Target, a universal stress protein: MYTILAPLDNDVDRATNQREFISELPSDPADVRIVLTHILEAAEREAPESMQRPDRVQTVKDVKADLEAEGYDVDVVEASTPPAEGILDLTNEVDSDLVVMGGRKRSPAGKALFGSVTQSVILDSEVPVVVAGDESRE

Starting binder, a nanobody: QVQLQESGGGLVEAGGSLRLSCLGSGLFSSLYSVGWFRQAPGKEREFVASISRRGRNTNYADSVKGRFTISRDNAKNTVYLQMSSLKPEDTAVYYCAGLGRGSERVWGQGTQVTVSS

This is the structural model for those sequences.
Amino acid sequence: MYTILAPLDNDVDRATNQREFISELPSDPADVRIVLTHILEAAEREAPESMQRPDRVQTVKDVKADLEAEGYDVDVVEASTPPAEGILDLTNEVDSDLVVMGGRKRSPAGKALFGSVTQSVILDSEVPVVVAGDESRE
Amino acid sequence: QVQLQESGGGLVEAGGSLRLSCLGSGLFSSLYSVGWFRQAPGKEREFVASISRRGRNTNYADSVKGRFTISRDNAKNTVYLQMSSLKPEDTAVYYCAGLGRGSERVWGQGTQVTVSS
């Protein structure tokens, strides 16, 4: 079973980009397990633990439902803090084959922007990392 | 529906070795990872080591790196913790634990390890 870890934040466009990348894979959904987790933002880290659970996050719920409707085996698993270390630890713990991060639209200067979490995951991951982006046309 | 049962604990002299076993039943193969935690009297339970389902990934607490080795035998549904160069500070109840779907943790009942000086 090929396992993909897709960490989601609260940005709907980034989460949609991640889901679309997974949906476009040429594999049979039955051969793939999707593990979703949530990237906690600073404000969320101060909230009660019950509000930090990834299964309560709207982007996570929506992506899970969409992928399950397409036939994927989808699970939601909590990552530890801080976010970059948590994603890397979870990658190892769930035996992930691929990590799919969400990308940003390009800045007005035309450069792709990665948040600090994505940069750390790219630099430190022992498995391939995809940054699923939807670039603005100019 | 997964049950974990530890064995192999006991009394051992400092510097000695001990091998713990964690036998899984039920849907043991459904766990993402299996590992060991320990709890000394009056202290919080702490992580010791873990191994992923396929055995590709292992992780160790700094306090046991180089002294403990985790391994698994999937044909026997068993995870092992080989402990060497044991210290009195390693005295604790050792728990086998697994990470399952939805972040559910599955715990064994624990086995006592006592390291005498």

Residues are numbered sequentially along each chain, not by an antibody scheme. Nothing was measured in a lab: every structure and outcome here was computed.

The site on the target was largely acidic. It spanned strand residues Arg33, Val35 and Asp73 to Val77, helix residues Asn92 to Val94, and loop residues Met1, Glu78 and Asp95 to Asp97. The binder's CDR1 loop lay against the strands and helix, CDR2 faced Asp95, and CDR3 reached from Asp73 to Glu93.

## Trial 1: Ser33

Incorporating Ser33 to Arg in CDR1 was predicted to reduce affinity sharply. The serine had hydrogen-bonded to the target's Glu93. Arginine might have paired with that acid, but no reliable complex emerged, perhaps because the position had little room.

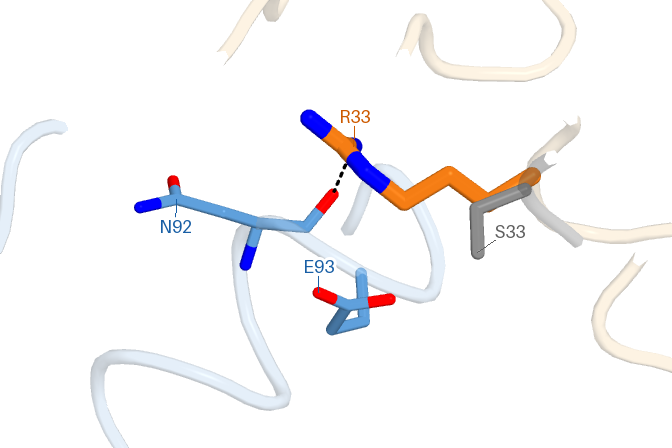
Ser33 to Arg near target Asn92 and Glu93, with the old side chain gray, the new one orange and target residues blue. Only one of the repeated predictions is pictured each time, with dashes for its possible hydrogen bonds; the text follows the consensus of the predictions, so the two can differ.

## Trial 2: Tyr32 and Arg101

Introduced together, Tyr32 to Leu and Arg101 to Ile were a large setback for predicted binding. In CDR1, Tyr32 had rested against the target's Arg33, Val35, Val77 and Val94 and hydrogen-bonded to Asp75. In CDR3, Arg101 had formed a salt bridge with target Asp73. Neither replacement offered a polar side chain, and the variant's placement was uncertain. Either loss could have been responsible.

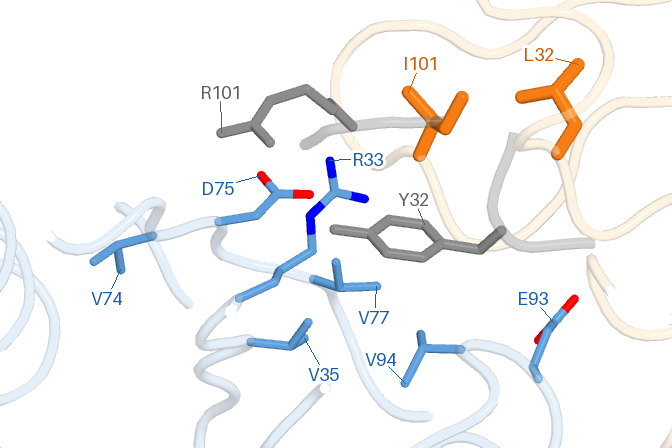
Tyr32 to Leu and Arg101 to Ile, overlaid on the earlier pose near target Arg33, Asp75 and Val77.

## Trial 3: Ser33 and Arg101

The variant with Ser33 to Asn and Arg101 to Ala was expected to bind far worse. It found no dependable position on the target. Alanine could not replace arginine's reach to target Asp73, while asparagine enlarged the partner of target Glu93; their effects were not separated.

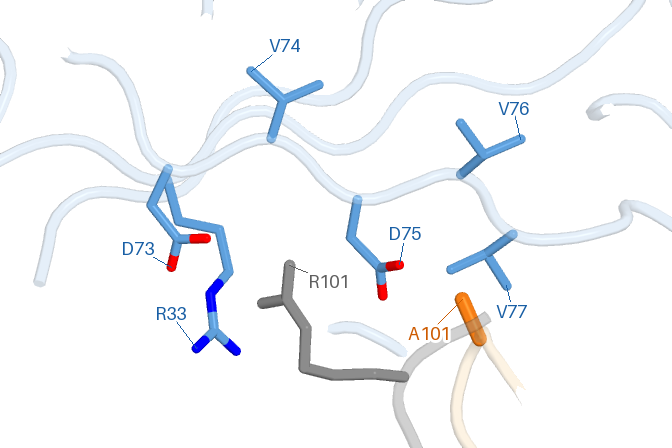
Arg101 to Ala, overlaid on the earlier pose near target Asp73, Val74 and Asp75.

## Trial 4: Leu99

Under Leu99 to Pro, predicted affinity fell steeply. This CDR3 leucine had leaned on the target's Glu93, and the variant gave no convincing complex. Proline restricts the backbone and lacks an amide hydrogen, so it may have distorted the loop.

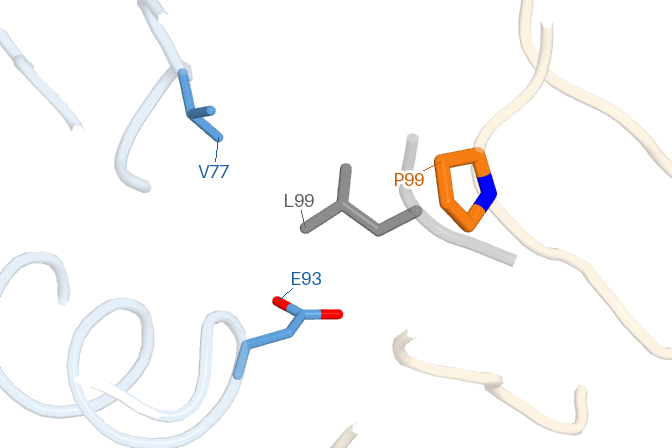
Leu99 to Pro, overlaid on the earlier pose near target Val77 and Glu93.

## Trial 5: Ser33 and Ser103

Incorporating Ser33 to His and Ser103 to Asp greatly reduced computed affinity. The serines had hydrogen-bonded to the target's Glu93 and Glu78 backbone, respectively. No trustworthy pose remained, and either histidine's bulk or an added acid near Glu78 could have been the cause.

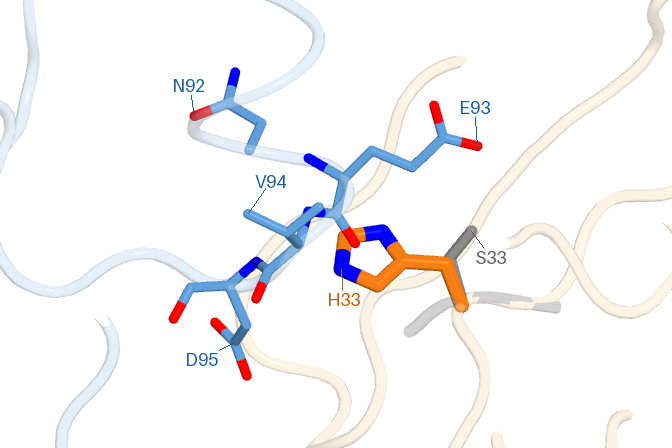
Ser33 to His, overlaid on the earlier pose near target Glu93 and Asp95.

## Trial 6: Val34 and Arg53

Introduced together, Val34 to Thr in CDR1 and Arg53 to Gln in CDR2 improved predicted binding. Position 34 had no lasting target contact before or after, and position 53 only grazed target Asp95 in both. The contacts did not explain the gain, and neither mutation could be credited alone. This became the best design so far.

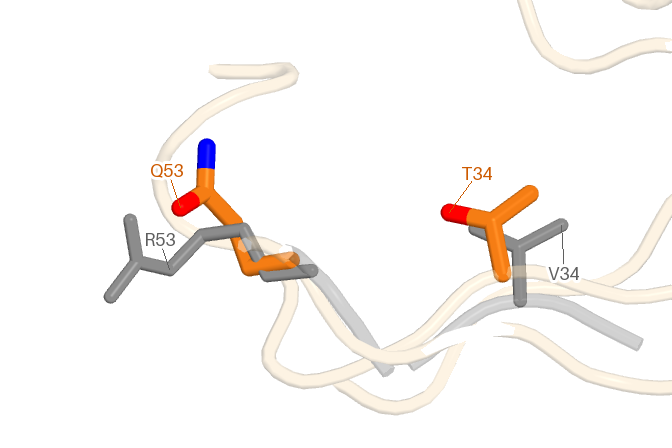
Val34 to Thr and Arg53 to Gln, with no target residue close enough to draw.

## Trial 7: Gly55

The Gly55 to Leu variant was predicted to bind much worse. The glycine had only brushed the target's Asp95, yet the variant could not be placed reliably. Glycine permits backbone angles that other residues resist, which the CDR2 turn may have needed.

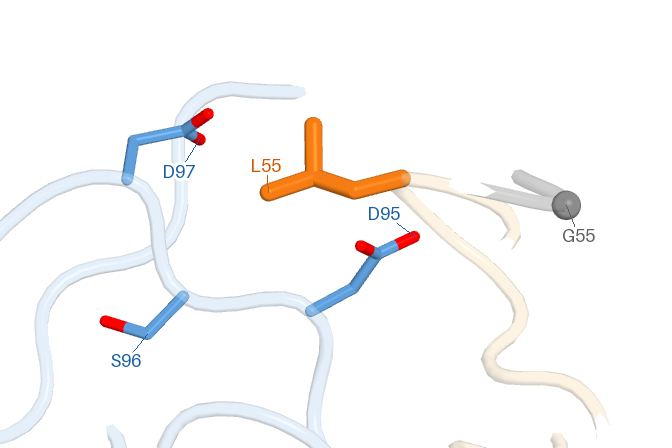
Gly55 to Leu, overlaid on the earlier pose near target Asp95, Ser96 and Asp97.

## Trial 8: Gly102

Under Gly102 to Asp, modelled affinity held about steady. This CDR3 position kept its backbone hydrogen bond to the target's Asp75, although the two acids now sat close together. A contact made through the backbone probably made the swap tolerable. The mutation was not kept.

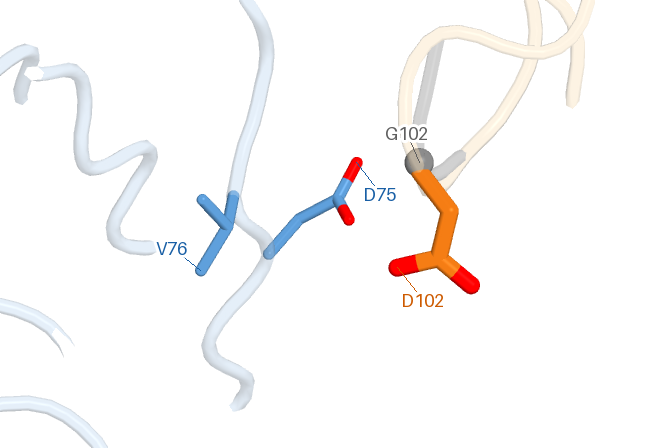
Gly102 to Asp beside target Asp75 and Val76.

## Trial 9: Leu99

Incorporating Leu99 to Arg was predicted to reduce affinity. Arginine still lay against the target's Glu93, adding a salt bridge to it and a hydrogen bond to the Glu78 backbone. However, the binder's Ser33 and Ser103 lost their bonds to those same partners, so the newcomer apparently displaced useful contacts.

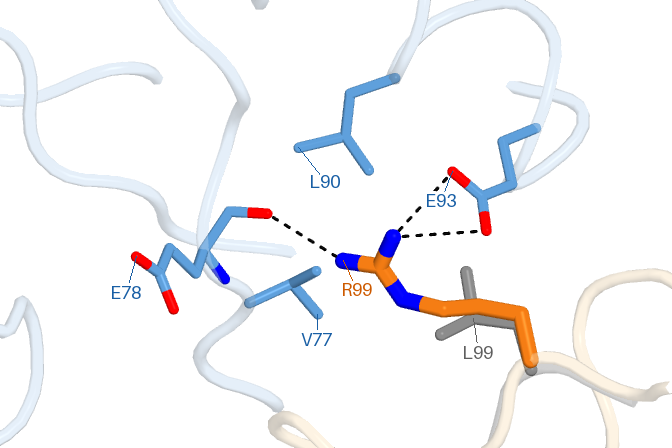
Leu99 to Arg near target Glu78 and Glu93.

## Trial 10: Arg54

Introduced into CDR2, Arg54 to Lys was an improvement for predicted binding. Lysine kept the packing against target Asp95 and the hydrogen bond from its own backbone. It gave up arginine's salt bridges with Asp95 and Asp97 and a bond to the Asp95 backbone, losses that did not explain a gain. Lys54 joined Thr34 and Gln53 in the best design so far.

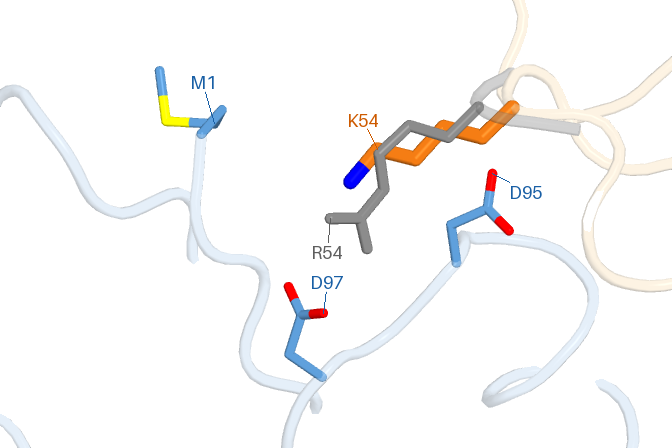
Arg54 to Lys near target Met1, Asp95 and Asp97.

## Trial 11: Ser103

The Ser103 to Tyr variant was expected to bind far worse. Tyrosine left the target's Glu78 to lie against Val77, Leu90 and Glu93, hydrogen-bonding to the last. Among other shifts, the binder's Tyr32 lost Val77 and its Ser33 lost the Glu93 bond. The ring seemed to crowd out its neighbours.

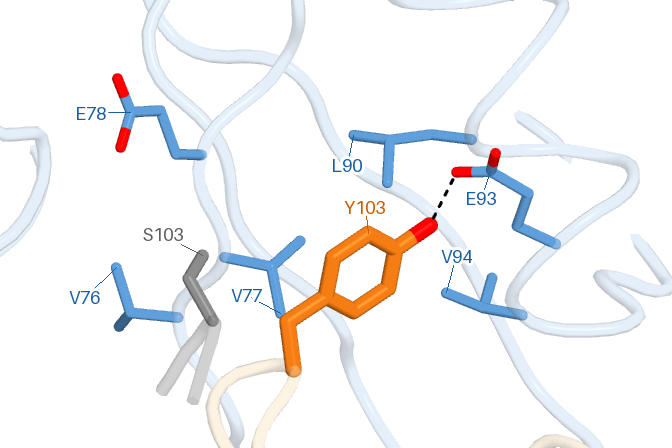
Ser103 to Tyr among target Val77, Glu78, Leu90 and Glu93.

## Trial 12: Asn57 and Leu99

Under Asn57 to Asp and Leu99 to Met, computed affinity dropped sharply. Methionine kept leucine's contact with target Glu93, though the binder's Ser33 lost its bond there. In CDR2, Asp57 lost asparagine's hydrogen bonds to the target's Asp95 and Asn92 backbone. Trading an amide donor for a negative charge plausibly hurt, but that mutation was not tested alone.

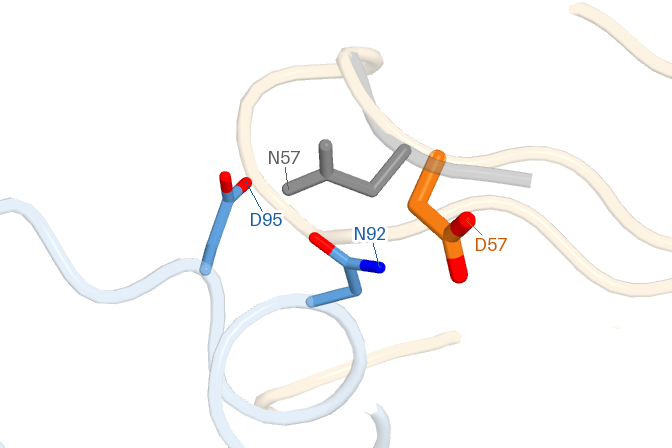
Asn57 to Asp beside target Asn92 and Asp95.

## Trial 13: Gln53 and Lys54

Incorporating Gln53 to Arg and Lys54 to Arg was predicted to reduce affinity greatly. Position 53 kept a backbone hydrogen bond to target Asp95, and Arg54 regained its salt bridges with Asp95 and Asp97, while the binder's Arg56 stopped packing against Asp95. As in trial 10, extra salt bridges did not mean a better prediction.

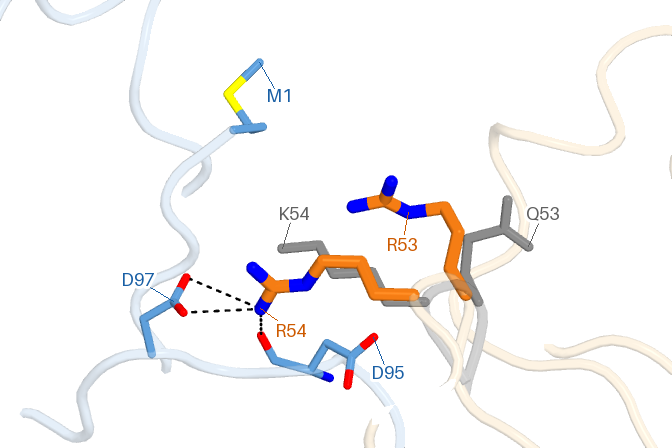
Gln53 to Arg and Lys54 to Arg near target Asp95 and Asp97.

## Trial 14: Ser33

Introduced alone, Ser33 to Asn was a setback for predicted binding. Asparagine bonded to the backbone of target Glu93 in place of serine's hydrogen bond and close fit, and the binder's Leu99 lost touch with Glu93. Even a modestly larger side chain appeared to fit poorly.

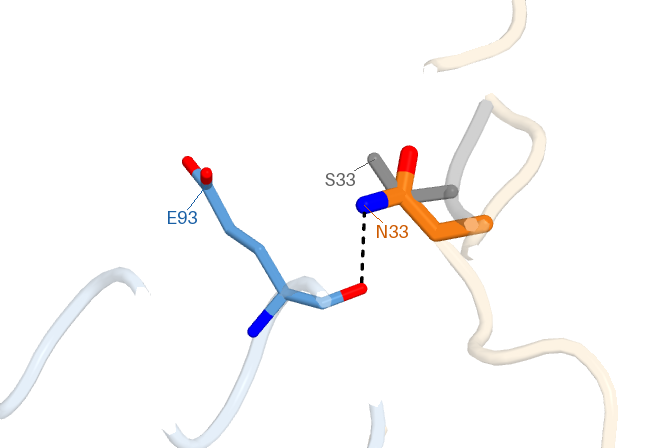
Ser33 to Asn beside target Glu93.

## Trial 15: Leu99 and Ser103

The variant with Leu99 to Ile and Ser103 to Arg was predicted to bind worse. Isoleucine made no lasting target contact. Arginine kept the bond to the target's Glu78 backbone and reached Val77 and Glu93, forming a salt bridge with the latter. The binder's Tyr32 and Ser33 lost the same contacts as in trial 11, suggesting crowding again, though either mutation could have contributed.

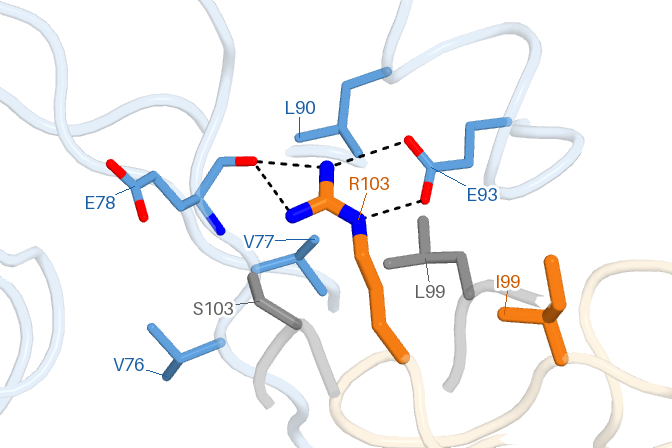
Leu99 to Ile and Ser103 to Arg near target Val77, Glu78 and Glu93.

## Trial 16: Gly102 and Ser103

Under Gly102 to Leu and Ser103 to Ala, modelled affinity fell a long way. These positions had bonded to the target's Asp75 and Glu78, and the variant had no credible pose. Since position 102 had tolerated aspartate, the missing serine hydroxyl was a reasonable suspect, but leucine could not be cleared.

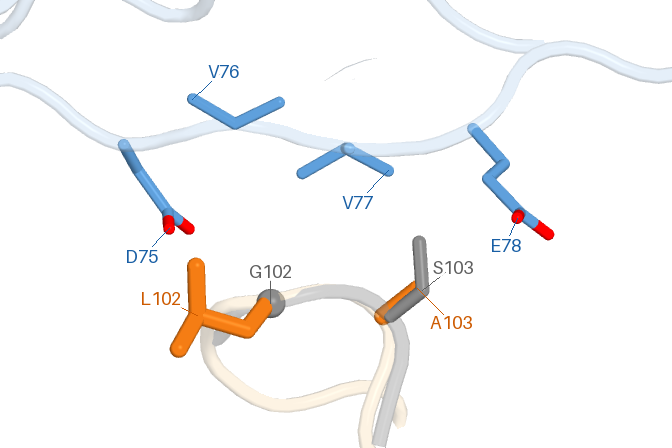
Gly102 to Leu and Ser103 to Ala near target Asp75 and Glu78.

## Trial 17: Tyr32

Incorporating Tyr32 to Phe was predicted to reduce affinity sharply. The ring still rested against the target's Arg33, Val35, Val77 and Val94, but only touched Asp75 instead of hydrogen-bonding to it. Because the residues differ by just a hydroxyl, that bond was probably important.

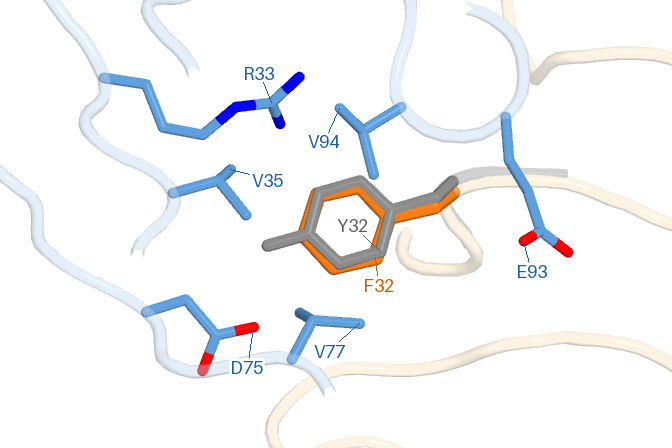
Tyr32 to Phe among target Arg33, Val35, Asp75, Val77 and Val94.

## What the predictions favor

The best design overall came from trial 10 and carried Val34 to Thr, Arg53 to Gln and Arg54 to Lys. Its predicted binding was far better than the starting binder's, with moderate confidence in the interface.

Final binder: QVQLQESGGGLVEAGGSLRLSCLGSGLFSSLYSTGWFRQAPGKEREFVASISQKGRNTNYADSVKGRFTISRDNAKNTVYLQMSSLKPEDTAVYYCAGLGRGSERVWGQGTQVTVSS

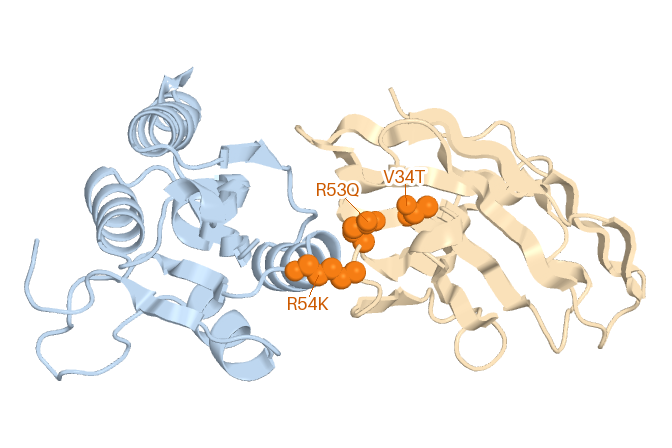
The final complex, with the target pale blue, the binder pale orange and the changed side chains as orange spheres.

The predictions favor a binder with tyrosine at 32, covering the target's valines while bonding to Asp75, and small hydroxyl side chains at 33 and 103 for target Glu93 and Glu78. They also favor leucine at 99 against Glu93, glycine at 55 and, less certainly, an amide at 57. Lysine is preferred over arginine at 54, while Thr34 and Gln53 are supported only as a pair.

The binder's Arg56, Arg101 and Arg105 supplied salt bridges to the target's Asp95 and Asp97, Asp73, and Glu93, respectively, though none was mutated alone. The predictions argue against adding arginines simply because the site is acidic, and against bulk at 33, 55 or 103. Above all, they disfavor new contacts that displace the binder's existing hydrogen bonds.